The target is a DUF192 domain-containing protein from Maricaulis, and the sequence used here may be just one domain of it. The binding site is mostly loops, which hold Y123, Q125, S128, R130 and R155, along with I120 and I121 in a strand and I150 and A151 in a helix.

Target sequence: MRTLILSSLLALGLAAAVSAQQAASPIVSDPTAQDAAISFGGPEPVRFVTATGDEHVIMAEIAATPEQQQRGLMWRDSIEPGTGMLFQYVPAEPASMWMRNTLVDLDILYVNEAGRIVKIIAYAQAESRRSLSSEATVSGVIELGAGQAIAMGLRPGDRVYHPFFPEEAAAELTEPDMDAAQEAPEEAQ

Starting binder: MRIDEEFFEILERREGHSELFTDLFNEFLDKYGDEFSNEELLELAKVFEEAAAEIKKEQRRRR

The predicted pose of the binder on its target:
């Protein structure tokens, strides 16, 4: 009985000390730090339609806040085929991206407010600090593993469907096939 | 002046860029991408990567 009471008092003291240490550890100031705790939205389906009428669906994580956008795909060891990230900018403006702390090569798609691809940069190099500008007003940027834009046959002018692009949300009653998109890229062998 | 000398002069102006492959490949895509299948373009990306590596070696040799 007395030994159990003493053990309980020591456990309470340890818990208090641990709580004080957690309260003293700030991690809010740098979303780009490797160990930063950033959660993204999604994943959500994004549907592409090419000029020839081919359709492709990817599952995109969502970077809507400044912290999420600064982090992006930094520190990822790989980007699964059929996945990516949709950066959402409000209001629309010229966007500049870079590959700092990004460990894999990416394809970068710049998308205007109407949901049209206006520029593609294929095979943006990992770790590059060069500023990669849209040079046009855009509301979305989509980042994919390098080569995926080519594999899907995407070109400037192609259509992007996602609720973030308002015309698509108002006009579309059909949901993308998320199961087919996830299985098709991974099982295309 | 030969075309290959002009080409090397252009690349020398871009010496400070680590993205030689990206620049060459995207310029090729803009001009000729519609003339190749998706599979051919993916294979050409590998060729452009090797060519960019050889050009960087040649640039270092000329310094």
């Amino acid at each position: 009985m007395r030994t159990l009471i003493l053990s309980s008092l020591l456990a309470l003291g340890l818990a208090a000390a641990v709580s004080a240490q957690q309260a003293a550890s700030p991690i809010v100031s740098d979303p780009t730090a490797q160990d930063a705790a950033i959660s993204f939205g999604g994943p959500e389906p994004v549907r592409f339609v090419t000029a020839t009428g081919d359709e492709h669906v990817i599952m995109a994580e969502i970077a809507a806040t400044p912290e999420q956008q600064q982090r992006g795909l930094m520190w990822r060891d790989s980007i699964e085929p059929g996945t990516g990230m949709l950066f959402q900018y409000v209001p629309a403006e010229p966007a500049s991206m870079w590959m700092r702390n990004t460990l894999v090569d990416l394809d970068i798609l710049y998308v205007n407010e109407a949901g049209r691809i206006v520029k593609i940069i294929a095979y943006a190099q990992a770790e590059s600090r060069r500023s990669l500008s849209s040079e046009a007003t855009v509301s979305g940027v989509i980042e994919l593993g390098a080569g995926q834009a080519i594999a899907m046959g995407l070109r400037p002018g192609d259509r992007v469907y996602h609720p973030f692009f308002p015309e698509e949300a108002a006009a579309e009653l059909t949901e993308p096939d998320m199961d087919a998109a996830q299985e098709a890229p991974e099982e295309a062998q | 002046m030969r075309i290959d000398e002009e080409f090397f002069e252009i690349l020398e102006r871009r010496e400070g860029h680590s993205e030689l492959f990206t620049d060459l490949f995207n310029e090729f895509l803009d001009k000729y991408g519609d003339e190749f299948s998706n599979e051919e373009l993916l294979e050409l990306a590998k060729v452009f990567e090797e060519a960019a590596a050889e050009i960087k070696k040649e640039q270092r040799r000329r310094r």

The binder is a 63-residue helical miniprotein that meets the target through its second and third helices. Residues numbered above 100 belong to the target, and every substitution is in the binder. Each design is built on, and compared with, the best one so far, which I call the baseline. All structures and binding effects here are computed estimates that only experiments could confirm.

We begin with E19->F/G33->S. Predicted outcome: a large loss of affinity. In the starting binder, E19 on helix 2 hydrogen-bonds to the target's S128 and rests against R130, while the backbone of G33 hydrogen-bonds to R155. The variant has no reliable binding pose. Phenylalanine cannot supply the side-chain hydrogen bond, though the serine may share the blame.

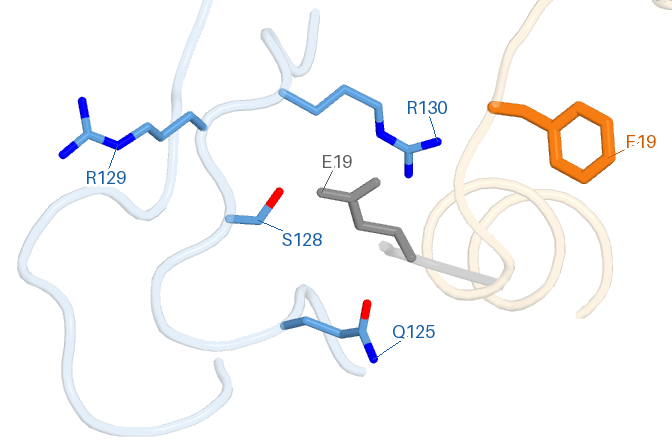
E19->F overlaid on the baseline pose near Q125, S128, R129 and R130, with the old side chain gray, the new one orange and target residues blue. Dashes in these pictures mark polar contacts in a single prediction; a bond that most other predictions lack is treated as absent in the text.

For L20->D, the prediction in a word is worse, and by a wide margin. L20 sits on helix 2 without any steady target contact, yet with aspartate there the model cannot place the binder with confidence. The contacts don't explain why.

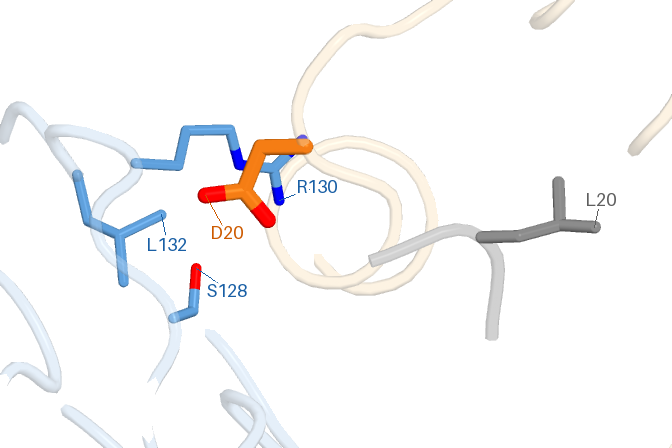
L20->D overlaid on the baseline pose, with the target's S128, R130 and L132.

With F36->M, computed binding is far weaker than the baseline's. F36 lies in the loop between helices 2 and 3 and has no consistent contact with the target. No convincing pose emerges with methionine, so perhaps the ring helps hold the binder's own helices in place.

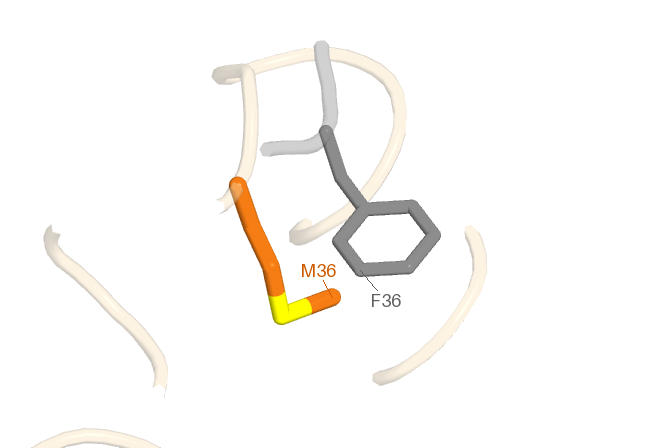
F36->M, with no target residue close enough to be drawn.

The S18->A/N26->A variant is predicted to bind much less tightly. On helix 2, S18 only grazes the target's Q125, but N26 nestles against I121 and A122 and hydrogen-bonds to the A122 backbone. With both turned to alanine, the pose becomes uncertain. Losing the asparagine's amide is the likelier cause, although this pair cannot establish that.

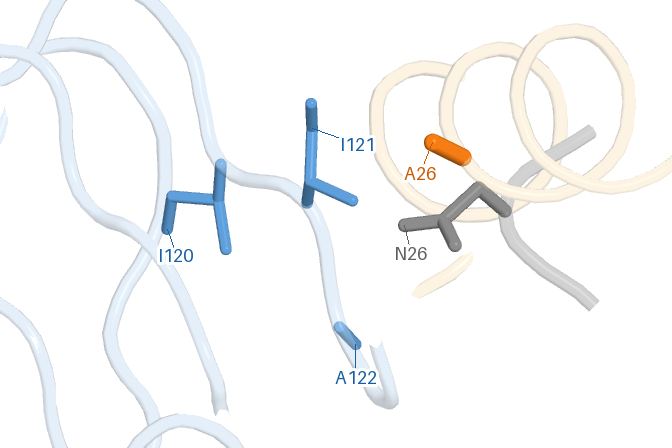
N26->A overlaid on the baseline pose beside the target's I120, I121 and A122.

Next comes L41->Y/L42->F. Predicted outcome: a loss of affinity. Both leucines are on helix 3, with L41 against the target's I150 and L42 against G147, I150 and A151. Y41 keeps I150 and reaches R155, but F42 only brushes I150 and A151. The binder's F36 and N38 gain hydrogen bonds to R155, and T22 trades the Y123 backbone for Q125, while N38 loses its bond to the I150 backbone and F25 leaves A122. The larger rings may fit poorly against the target's helix.

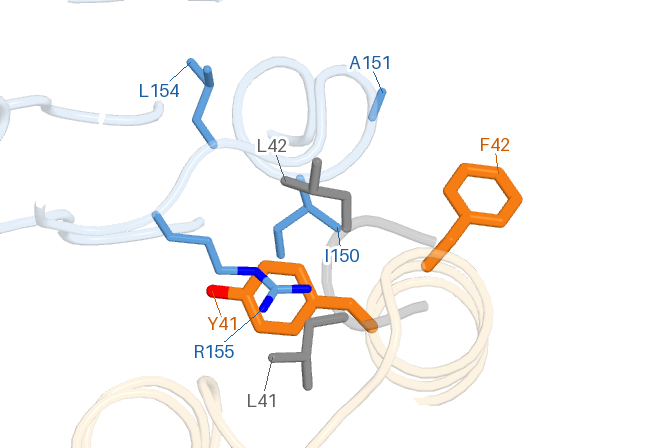
L41->Y/L42->F, with the old binder overlaid on the new pose near the target's I150, A151, L154 and R155.

I'd sum up the prediction for E19->M as much worse. Methionine has roughly glutamate's reach but no carboxylate to bond with S128 or complement the positive R130, and no dependable pose is found. Since this substitution comes alone, it suggests that length is not enough at position 19.

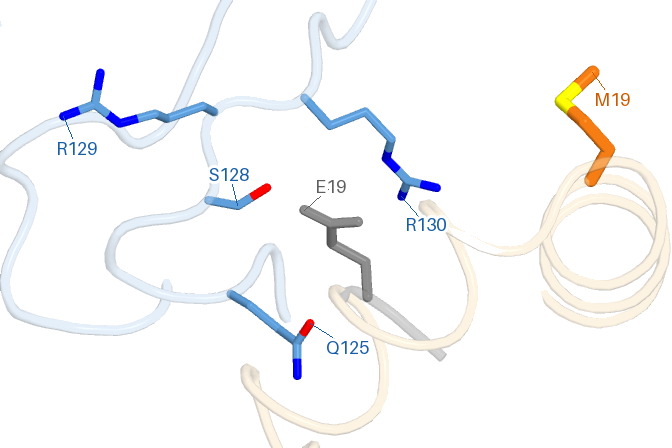
E19->M overlaid on the baseline pose near the target's Q125, S128, R129 and R130.

For E19->Q/L29->Q, modelled binding falls far below the baseline's. Glutamine keeps the shape of E19 but removes its charge beside R130. L29, further along helix 2, lightly touches A122 and I150 and is now made polar. The complex has no well-defined arrangement, and either change could be responsible.

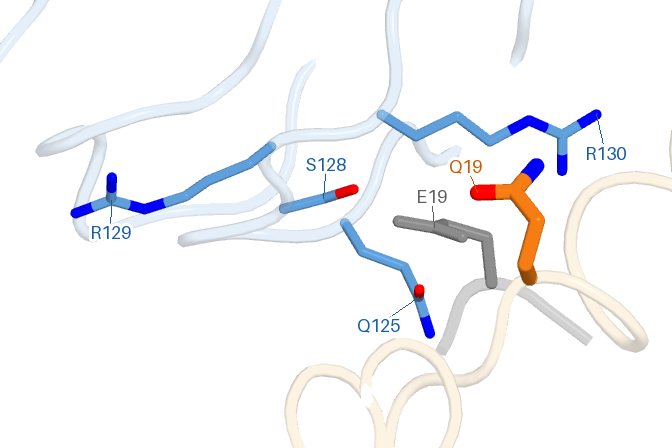
E19->Q with the target's Q125, S128, R129 and R130.

The complex with E19->A/A45->S is expected to be far less tight. Alanine strips away the group that bonds to S128, and serine puts a hydroxyl where A45, on helix 3, rests on the target's Y123. Again the model settles on no trustworthy pose. The effects can't be separated, and the starting binder remains the baseline.

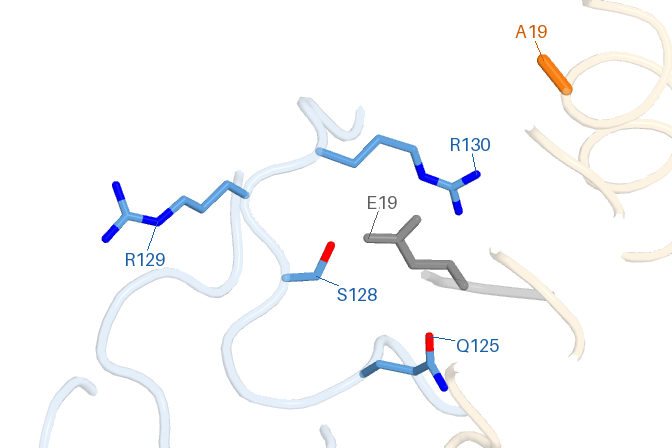
E19->A overlaid on the baseline pose near the target's Q125, S128, R129 and R130.

Now take E19->D. Predicted outcome: a gain of affinity. Aspartate keeps the hydrogen bond to S128 and the contact with R130, and adds a salt bridge to that arginine. The shorter side chain seems to position the carboxylate better. Every variant that removed this charge fared far worse, which points to a need for an acid here. D19 joins the baseline.

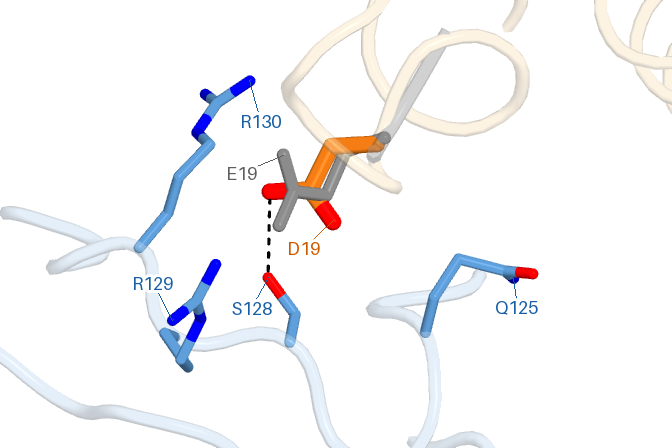
E19->D with the target's Q125, S128, R129 and R130.

In a word, L42->I/A52->L is predicted to be better. I42 lets go of G147 but stays on I150 and A151. Further down helix 3, L52 reaches the target's Q125, where alanine had no steady contact. The interface also shifts: A45 meets I150, the L29 backbone bonds to R155, F21 leaves Y123 and Q125, and T22 swaps its hydrogen bond to the Y123 backbone for packing on that residue. Added nonpolar contact may explain the gain, but neither substitution can claim it alone. Both are carried forward.

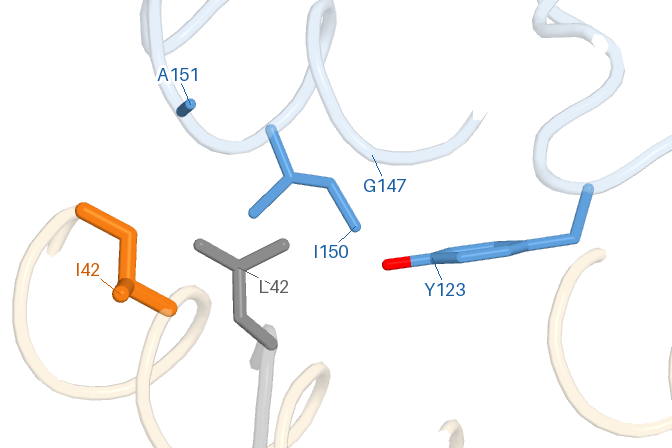
L42->I with the target's Y123, G147, I150 and A151.

With N26->L, predicted binding is much weaker than the baseline's. Leucine is about the size of asparagine and could in principle cover I121 and A122, but it cannot hydrogen-bond to the A122 backbone. No credible pose results. Together with the earlier alanine variant, this suggests that the polar amide is what matters.

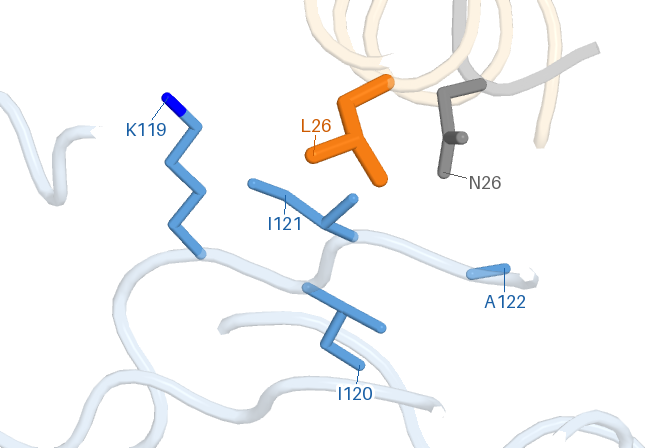
N26->L overlaid on the baseline pose beside the target's K119, I120, I121 and A122.

The F25->S/L52->M variant is computed to bind far less tightly. F25, on helix 2, lies against the target's Y123 and I150, whereas the small serine just skims A122 and Y123. M52 contacts D105 and Y123 instead of Q125. F21 and T22 regain their earlier contacts with Y123, but E49 loses its hold on that residue and I42 comes off I150. Removing the ring plausibly hollows out the nonpolar center, though methionine may contribute.

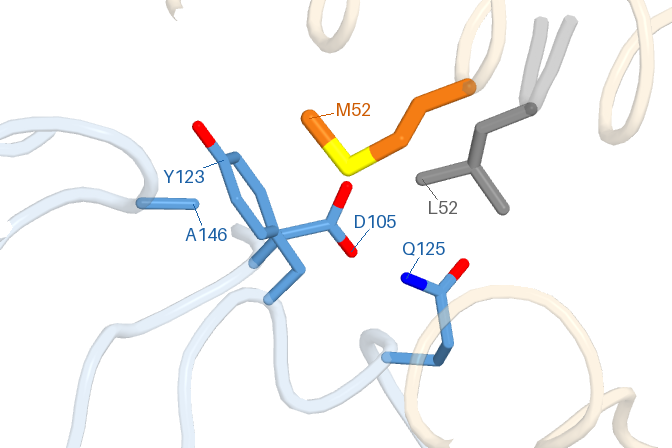
L52->M with the target's D105, Y123, Q125 and A146.

Then there is H17->D. Predicted outcome: a gain of affinity. This position, in the loop before helix 2, has no steady target contact with either side chain. Elsewhere, R155 exchanges its hydrogen bond to the binder's L29 backbone for bonds to N38 and the backbones of G33 and F36. Extra negative charge in the neighborhood of R130 might help, but no direct contact accounts for the result. D17 is kept.

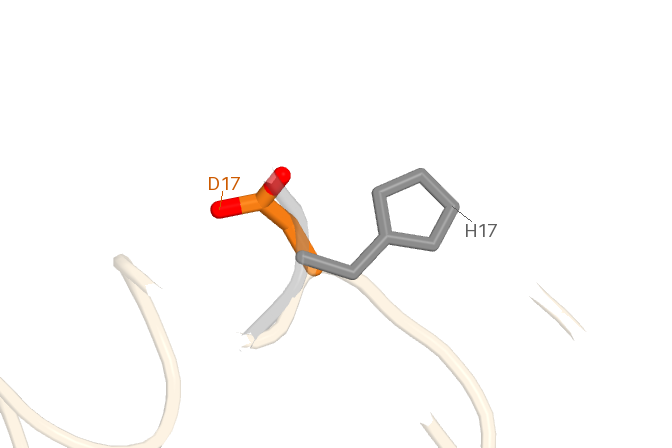
H17->D, with no target residue near enough to be drawn.

My one-word summary of the prediction for L20->D/T22->A is better. L20 had only a glancing contact with R130, but D20 forms a salt bridge to it, and now D17 does too. A22 keeps threonine's contact with Q125 and gives up Y123, while D19 gains Q125 and loses a backbone hydrogen bond to R130. Recall that L20->D alone was far worse in the starting binder. Its effect appears to depend on context, whether from A22 or the substitutions adopted in between. The pair enters the baseline.

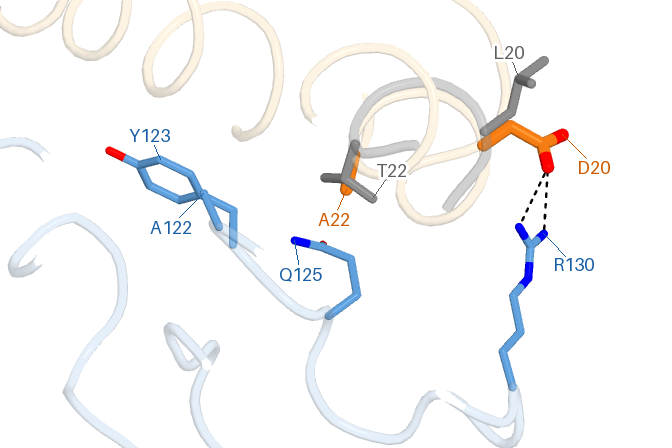
L20->D/T22->A with the target's A122, Y123, Q125 and R130.

For F25->H, modelled binding is weaker than the baseline's. Histidine still lies against Y123 but no longer contacts I150, and the binder's A22 slips off Q125. A smaller, more polar ring seems less able to span the two target side chains.

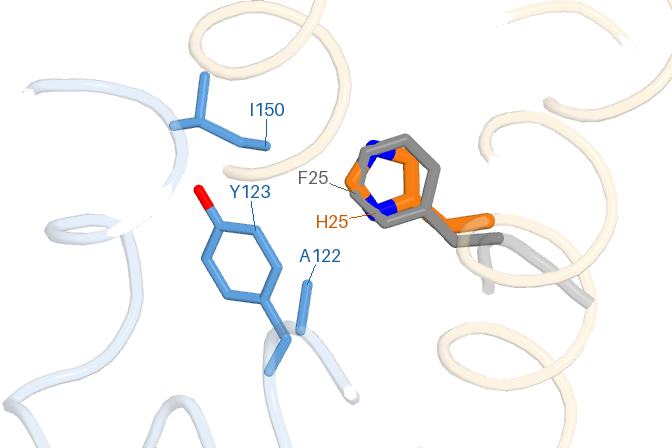
F25->H with the target's A122, Y123 and I150.

The I3->K/F25->L variant is predicted to bind less tightly than the baseline. Position 3, on helix 1, has no steady target contact before or after. L25 loses I150 and hardly reaches Y123. L52 picks up Y123, A22 loses Q125, and R155 returns to the L29 backbone from those of G33 and F36. The lysine could matter, but the result fits the serine and histidine variants, in which position 25 also lost I150.

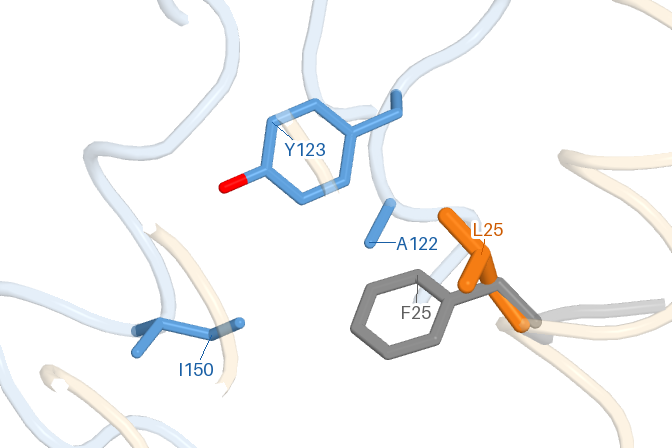
F25->L with the target's A122, Y123 and I150.

The best design overall is therefore the one reached with L20->D/T22->A, which also carries H17->D, E19->D, L42->I and A52->L. It is predicted to bind far better than the starting binder, and its interface is modelled with confidence.

Final binder: MRIDEEFFEILERREGDSDDFADLFNEFLDKYGDEFSNEELIELAKVFEEALAEIKKEQRRRR

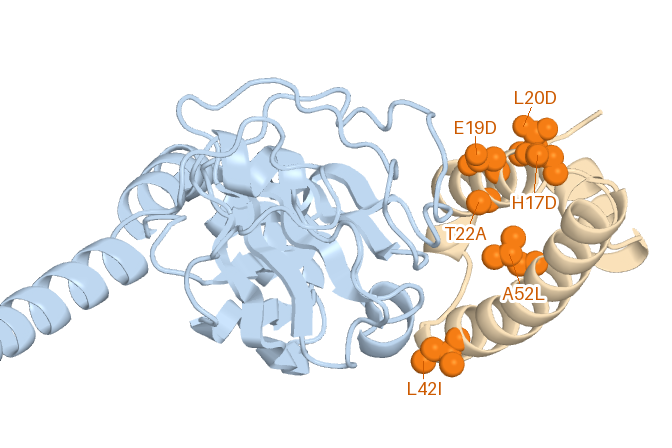
The whole final complex, with the target pale blue, the binder pale orange and the side chains that differ from the start as orange spheres.

So what does this target want? The predictions favor an acidic cluster around its R130, supplied by the binder's D17, D19, D20 and D23. Position 19 does best as aspartate, which also bonds to S128, while D20 is favored only in the later setting. In the center, they favor phenylalanine at 25 to span Y123 and I150, and asparagine at 26 to bond with the A122 backbone.

Along helix 3, the favored design places aliphatic I42 and A45 on the target's I150, F48 and E49 on Y123, and L52 on Q125, with K56 forming a salt bridge to D105. At the other edge, R155 is met by the acidic D34, by N38 and by the backbones of G33 and F36. The predictions argue against neutral residues at 19, smaller or more polar ones at 25, nonpolar ones at 26, aromatics at 41 and 42 together, and methionine in place of F36.